Side-chain changes in a minibinder against a bacterial deaminase-reductase domain protein

The target, an Actinomycetes protein containing a bifunctional deaminase-reductase C-terminal domain, has this sequence: MVRVSSGPLSVEELLREYAVGPGPSVRANFVTTLDGHATGGDGLSGSINSAADKQVFDVLRALADVVVVGAGTIRAEGYGRLRTEDAGLLAVRRAAGRSDHPVLAVVTASGDLPEKVVSPEDGAGDLLVLCAEAVRADLADRLGADAVVPCGTDVVEATRALDALRDRGLTQVLTEGGPHLLGSWLQAGVVDELCLTLRPVLVGGTGPRIVEAAAGADALARFDLLHALEVEGDLMLRYGRTETS

The starting design is a 93-residue minibinder: MRKFYKVQNDNVVFSFAVEKTEEGIVVYILLQYRSKEDGRWRYGAVLTIYTEEELDELKNYMEDLSEEAKEGFLELLEEVKEIVKEVKKEFGE

Computed backbone of the complex, before any changes:
């Protein structure tokens, strides 16, 4: 059954609409324009955000043990360590036995991480770095060995990254990109759900999509619609991966 | 100081934390369950409570459970109440 609604939704209603079962899950959350751009004309996703999208963003993070982001997106979007600021969302996390703030897991083959994300911050979540072996030693010197996990020789392999997270008890996984990371994870067949906000704007021109490279030549990733929630012209979609058995 | 517990079966999960605060002992509780309509997991409620009797508010979600899941729900709910009572005794000395 597909859930369809229109009108503003409370945090509690969004928690119900985006809930997952207690077992492990891997979800992606992105925003796009009507013409498929992941950024505005300035190259930043912030130029196409909305207040409704931010609420969904905060709810999905609150439901996650770990938020996984590629280092390129960390640099471009200016990510820092994560905080859960809403009291209701903190209650959800505490009830679930989670840390007050999600872990930020950064995927990097190059090891190029800005100081903003590297520096510890009181009242914010921990950092974990999922890296290529070639940059492991330098990262461990900078961050401590416990914060760095090699997940492949030259590249970070999706299945090894997820195994590393699972081994640490981080089983509710949310990725916010970037597009190359999402492409890699789709090719590996590891994304259970896609959450997508469709902003009622057109940008035109060329620009990044939510998926780049590594889509695979031989098969489409297929999803079934789970809900469509309209808020102030935004369309908030939730898709589950189609089972093939 | 906060202690976390999970009590579950195939259809129902109660996750809860019992915390001693300056203002008293508080329980954060999350109910998840499989809906009889489609078999999908739902969030029933997140409650912040102070008494075990307040847990009975969660019975409102039983109408969305299959008949075979209802007995298990009630058994787990009683187990949650007993755990909360025991933990509150520990915190209250």
């Amino acid at each position: 059954m597909v859930r369809v609604s229109s009108g503003p939704l409370s945090v509690e209603e969004l928690l119900r609409e985006y809930a997952v079962g207690p077992g492990p899950s891997v979800r992606a959350n992105f925003v796009t324009t009507l013409d498929g751009h992941a950024t505005g004309g300035d190259g930043l996703s912030g130029s196409i955000n909305s207040a409704a999208d931010k609420q969904v963003f905060d709810v999905l993070r609150a439901l996650a043990d770990v938020v996984v982001v590629g280092a390129g997106t960390i640099r471009a979007e200016g990510y820092g360590r994560l905080r859960t600021e809403d009291a209701g969302l903190l209650a959800v996390r505490r009830a679930a036995g989670r840390s007050d703030h999600p872990v930020l897991a950064v995927v990097t083959a190059s090891g190029d991480l800005p100081e903003k994300v590297v520096s510890p911050e009181d009242g914010a979540g921990d950092l974990l770095v999922l890296c290529a072996e070639a940059v492991r030693a330098d990262l461990a010197d900078r961050l401590g060995a416990d914060a760095v996990v090699p997940c492949g020789t030259d590249v970070v392999e999706a299945t090894r990254a997820l195994d590393a997270l699972r081994d640490r008890g981080l089983t509710q996984v949310l990725t916010e990109g970037g597009p190359h990371l999402l492409g890699s994870w789709l090719q590996a067949g590891v994304v259970d759900e896609l959450c997508l906000t469709l902003r009622p704007v057109l940008v035109g021109g060329t620009g990044p999509r939510i998926v780049e490279a590594a889509a695979g030549a031989d098969a489409l990733a297929r999803f079934d619609l789970l809900h469509a929630l309209e808020v102030e012209g935004d369309l908030m979609l939730r898709y589950g991966r189609t089972e093939t058995s | 100081m906060r202690k976390f517990y999970k009590v579950q079966n195939d259809n129902v999960v109660f996750s809860f934390a019992v915390e001693k605060t300056e203002e008293g002992i508080v329980v954060y509780i999350l109910l998840q369950y499989r809906s009889k309509e489609d078999g999908r997991w739902r969030y029933g409620a997140v409650l912040t409570i102070y008494t075990e009797e307040e847990l009975d508010e969660l019975k409102n979600y039983m109408e969305d459970l299959s008949e075979e899941a209802k007995e298990g729900f009630l058994e787990l709910l009683e187990e949650v109440k007993e755990i909360v009572k025991e933990v509150k005794k520990e915190f209250g000395e």

The site includes the target's helical residues A91, V92, R94, A95 and A96, with loop residues G97 and D100 beyond them. A second patch comprises helical E12, L15 and R16 and the loop from A19 to P22. The binder faces both mainly with four beta strands. All structures and binding outcomes here come from computation, not measurement. Each variant is compared with the baseline, the best design up to that point.

The first variant changes S to T at position 15, W to S at position 41 and E to D at position 54. Binder W41, on strand 4, rests against target G21 and P22, S15 grazes target A95 and A96, and E54 makes no lasting contact. Predicted affinity decreases sharply, and no reliable bound arrangement emerges. Losing the broad ring against the target loop is a plausible cause, though the changes cannot be separated.

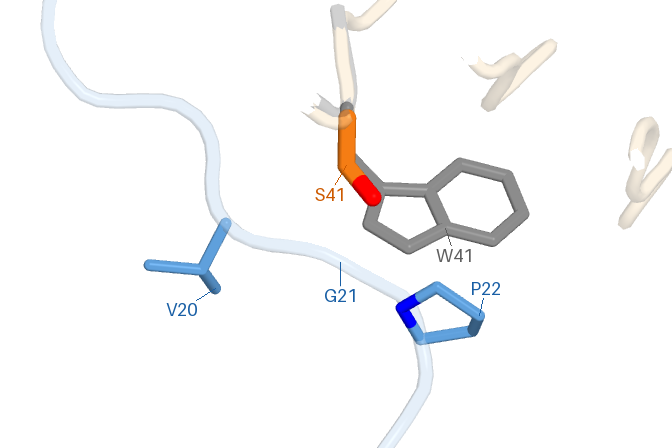
W to S at position 41, overlaid on the baseline's pose near target V20, G21 and P22, with the old side chain gray, the new one orange and target residues blue. These views use one predicted model apiece and draw its polar contacts as dashes; the description keeps to bonds found in a majority of the models.

Next comes V to S at position 46, on strand 4, where the valine sits against target V92. Predicted affinity increases. The serine only brushes target E12 and V92, and binder R40 loosens its contact with target L226. The contacts do not explain the gain, though a small polar group may suit a spot near acidic E12. This variant becomes the baseline.

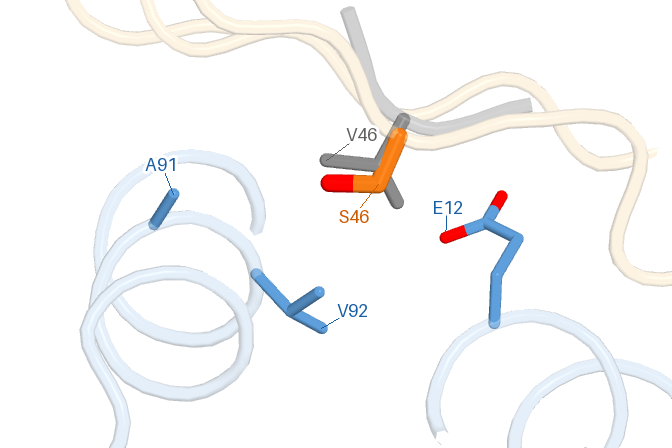
V to S at position 46, with target E12, A91 and V92.

Another variant changes L to M at position 30, S to V at position 46 and Y to D at position 61. Binder L30 lightly touches target A95 and A96, S46 skims E12 and V92, and helical Y61 just reaches R16. The predicted effect is strongly negative. Yet M30 meets target A96, V46 meets A91 and V92, and D61 forms a salt bridge with R16, while binder Y43 loses its contact with that arginine. Restoring valine probably accounts for part of the loss. New contacts alone do not ensure a better prediction.

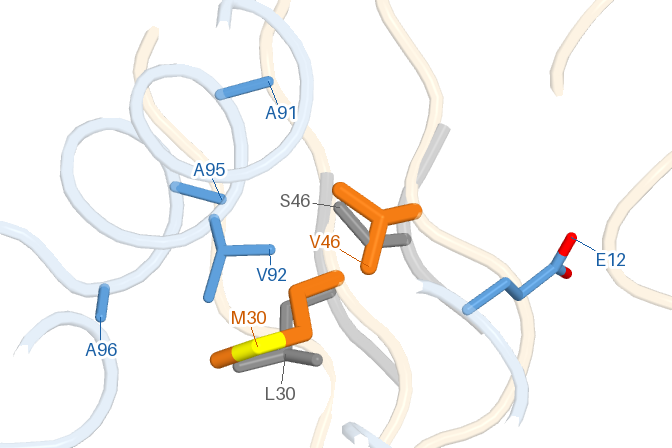
S to V at position 46 and L to M at position 30, with target E12, A91, V92, A95 and A96.

Changing R to L at position 40 replaces a strand 4 arginine that grazes target M1 and L226. This is predicted to weaken binding. Leucine finds no lasting partner, and binder Y43 shifts from target R16 toward L63. A long, polar side chain may suit this edge better than a shorter, greasy one.

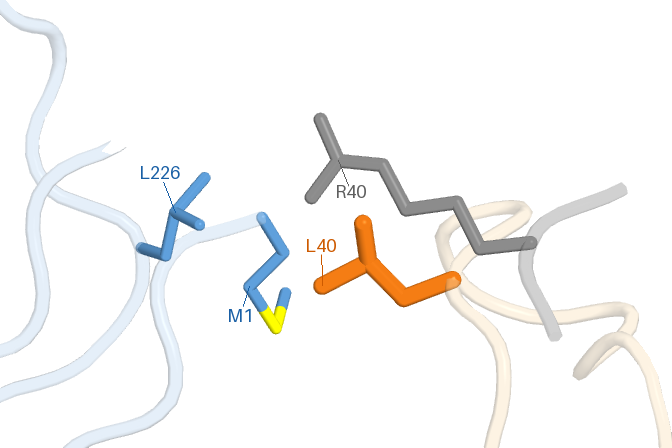
R to L at position 40, with target M1 and L226.

N to K at position 11 alters a binder loop residue with no regular target contact. Predicted affinity is essentially unchanged, and the baseline stays. The lysine also remains clear of the target. Elsewhere, the hydrogen bond to the backbone of target A95 passes from binder F16 to S15, suggesting some play in this pairing.

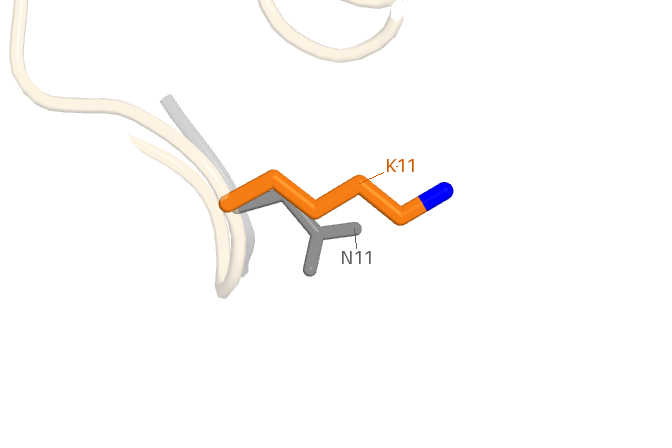
N to K at position 11, with no target residue close enough to draw.

G to A at position 44 adds a methyl group on strand 4, where the glycine lightly touches target R16. The predicted effect is negative. Alanine loses that contact, perhaps because glycine allows a closer approach or a backbone shape that alanine disfavors.

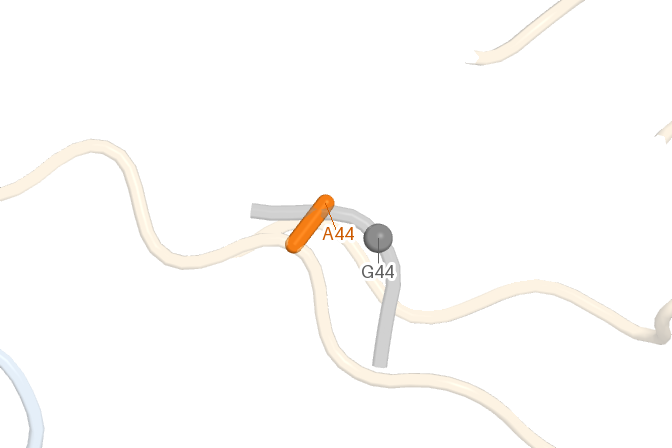
G to A at position 44, with no target residue close enough to draw.

On strand 1, the next change is R to H at position 2. The arginine forms a salt bridge with target D100 and lies along target R94 despite their like charges. Predicted affinity decreases greatly. Histidine keeps neither interaction, and binder Y28 loses its hold on target A91, R94 and A95. Shorter and mostly neutral, histidine probably cannot supply the reach and charge that anchor this side of the interface.

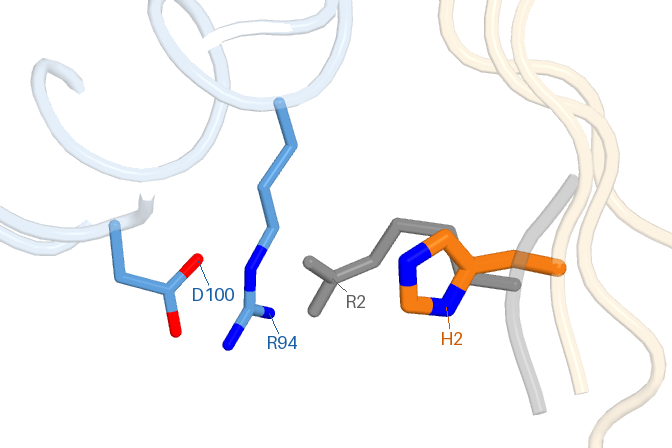
R to H at position 2, with target R94 and D100.

A further variant combines F to Q at position 4, S to F at position 15 and S to I at position 46. Binder F4 covers target A95, A96 and G97, while S15 skims A95 and A96, and S46 skims E12 and V92. The combination is predicted to weaken binding substantially. Q4 hydrogen bonds to the backbone of target A95, F15 contacts A96, and I46 contacts L15 and V92. Added bulk at positions 15 and 46 may disturb the sheet's fit, but no single change can be blamed.

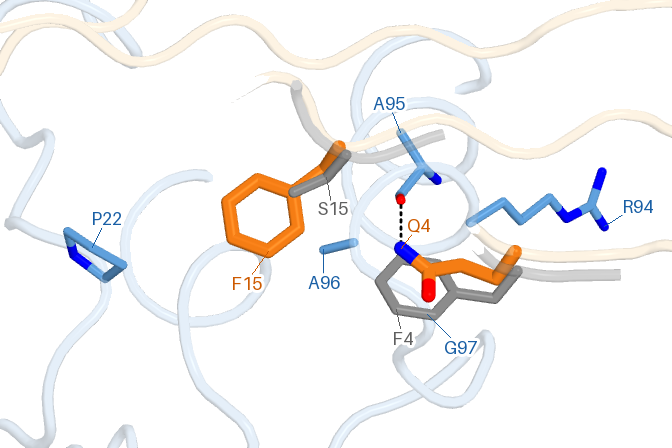
F to Q at position 4 and S to F at position 15, with target P22, R94, A95, A96 and G97.

The following variant changes S to T at position 15, Y to H at position 28 and L to Y at position 30. Binder Y28, on strand 3, lies across target A91, R94 and A95 and hydrogen bonds to R94. S15 and L30 sit at the fringe of target A95 and A96. Predicted affinity decreases steeply, leaving no dependable model of the complex. Either losing Y28 or crowding the target's alanines could be responsible.

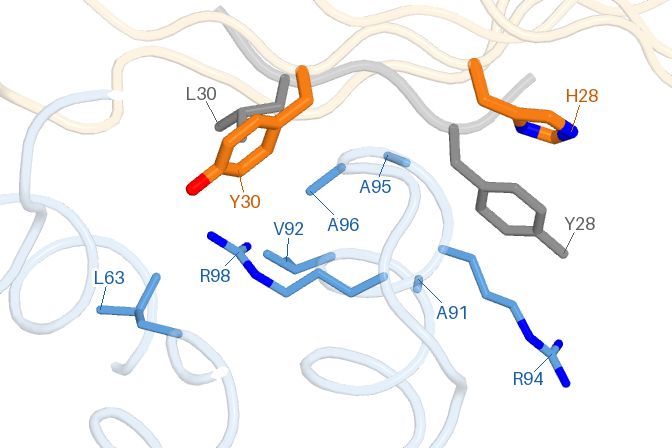
Y to H at position 28 and L to Y at position 30, with target L63, A91, V92, R94, A95, A96 and R98.

Next are I to A at position 29, Q to S at position 32 and T to P at position 48. Binder Q32 hydrogen bonds to the backbone of target V20, while I29 and T48 graze target A95 and A91, respectively. Together they are predicted to weaken binding. A29 keeps its faint contact, but S32 and P48 lose theirs. Serine is probably too short to reach V20, and proline, lacking a backbone NH, may disrupt strand 4.

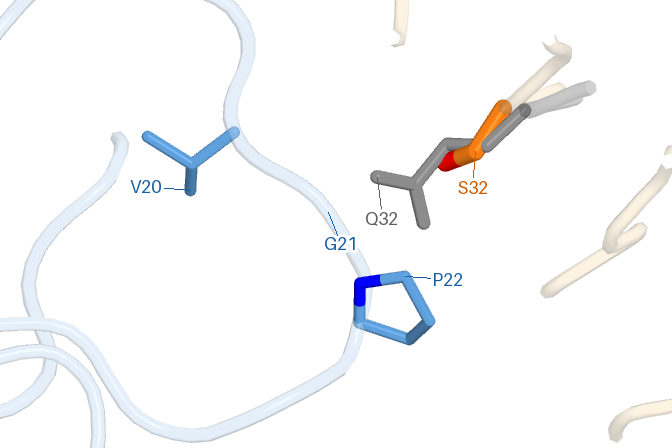
Q to S at position 32, with target V20, G21 and P22.

E to D at position 19 shortens a strand 2 side chain that just reaches target R94. The predicted effect is neutral, so the baseline stands. Aspartate falls out of contact, suggesting that this glancing encounter between opposite charges contributes little.

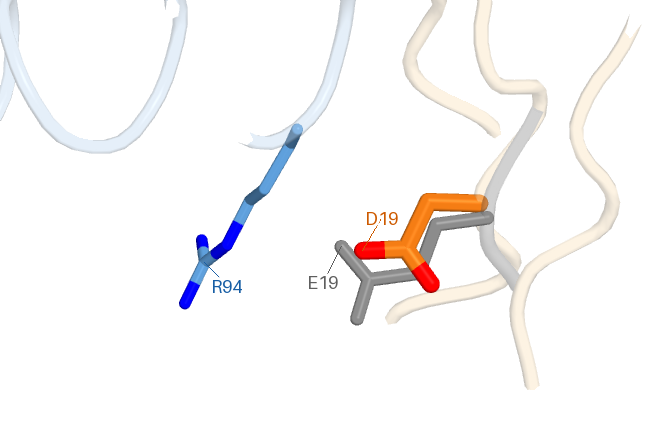
E to D at position 19, with target R94.

Another combination is F to N at position 4, Q to T at position 32 and T to P at position 48. The old residues, in that order, cover target A95 to G97, hydrogen bond to V20 and brush A91. Predicted affinity decreases. N4 gains a hydrogen bond to the backbone of target R94, but T32 merely grazes V20, P48 loses contact, and binder Y28 eases off R94. A shortened position 32 and a strand proline are again reasonable suspects.

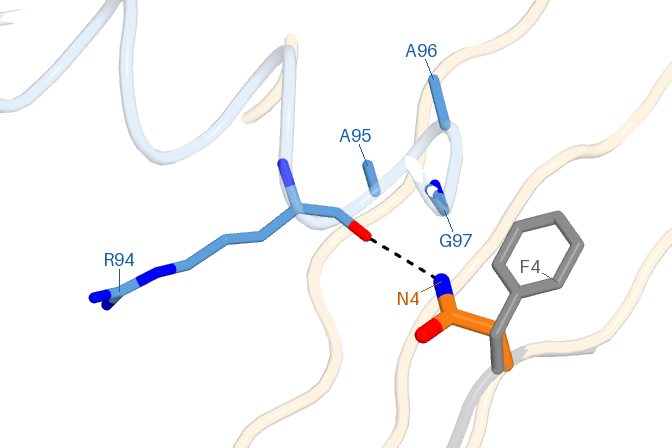
F to N at position 4, with target R94, A95, A96 and G97.

Y to H at position 28 now appears alone, replacing the ring that spans target A91, R94 and A95 and hydrogen bonds to R94. The predicted effect is large and negative. Histidine touches the same residues but lacks that hydrogen bond, and a new salt bridge from binder E19 to target R94 does not compensate. Tyrosine's larger ring and hydroxyl therefore seem important.

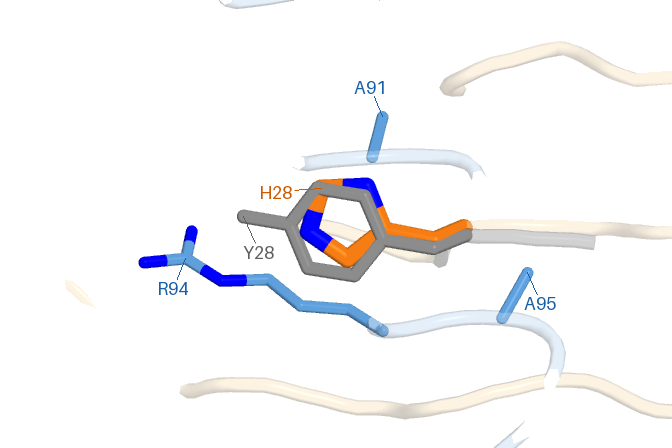
Y to H at position 28, with target A91, R94 and A95.

The next variant changes R to K at position 2, F to V at position 4 and A to E at position 17. Binder R2 engages target R94 and D100, F4 covers A95 to G97, and A17 lightly touches R94 and A95. This is predicted to weaken binding severely, and the binder has no trustworthy placement. Lysine keeps the charge but lacks arginine's flat, hydrogen-bonding head, although the smaller valine or added glutamate could equally be at fault.

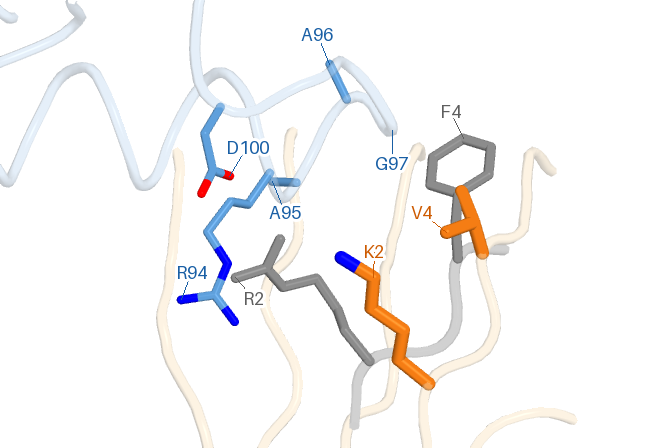
F to V at position 4 and R to K at position 2, with target R94, A95, A96, G97 and D100.

A further variant brings together F to N at position 4, E to N at position 53 and L to F at position 58. Binder F4 lies over target A95 to G97, while helical E53 and L58 have no lasting target contact. Predicted affinity increases, and this becomes the baseline. N4 hydrogen bonds to the backbone of target R94 and still touches G97, while N53 and F58 stay off the interface. An amide suits an exposed backbone at a helix end, making N4 a plausible contributor, but indirect effects of the helix changes cannot be excluded. The earlier loss with N4 may then reflect its companions at positions 32 and 48.

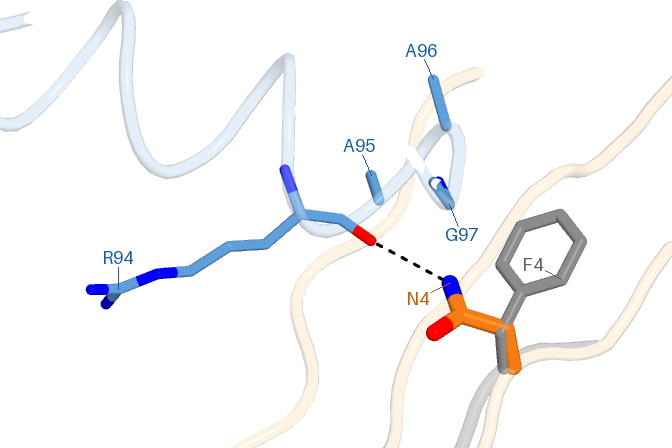
F to N at position 4, with target R94, A95, A96 and G97.

That variant is the best overall, carrying N4, S46, N53 and F58. Its modelled interface is confident, and its predicted binding is far stronger than the starting design's. Its sequence is: MRKNYKVQNDNVVFSFAVEKTEEGIVVYILLQYRSKEDGRWRYGASLTIYTENELDEFKNYMEDLSEEAKEGFLELLEEVKEIVKEVKKEFGE

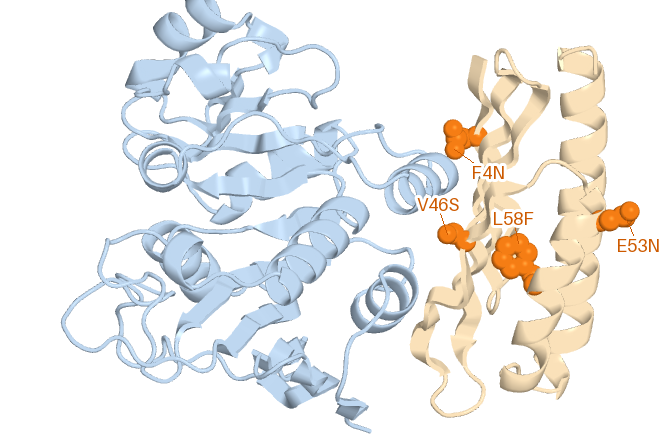
The whole final complex, with the target pale blue, the binder pale orange and side chains that differ from the start as orange spheres.

Around target A91 to D100, the predictions favor arginine at binder position 2 to pair with D100, and tyrosine at 28 to cover the helix and hydrogen bond to R94. Asparagine at 4, though never tested alone, bonds to the target backbone, as does the backbone of binder F16.

At the other patch, they favor glycine at 44, whose backbone bonds to target R16 in the final model, small polar serine at 46 and arginine at 40. Grouped changes also support keeping Q32 to reach target V20 and W41 against G21 and P22. Binder Y43, never varied, lies along target E12, L15, R16 and A19 and hydrogen bonds to E12, while Y61 hydrogen bonds to R16.

The predictions disfavor histidine at 2 or 28, alanine at 44, leucine at 40 and branched hydrophobic residues at 46. Less certainly, they argue against proline at 48 and larger side chains at 15, 17 or 30, where the sheet passes the target's alanines.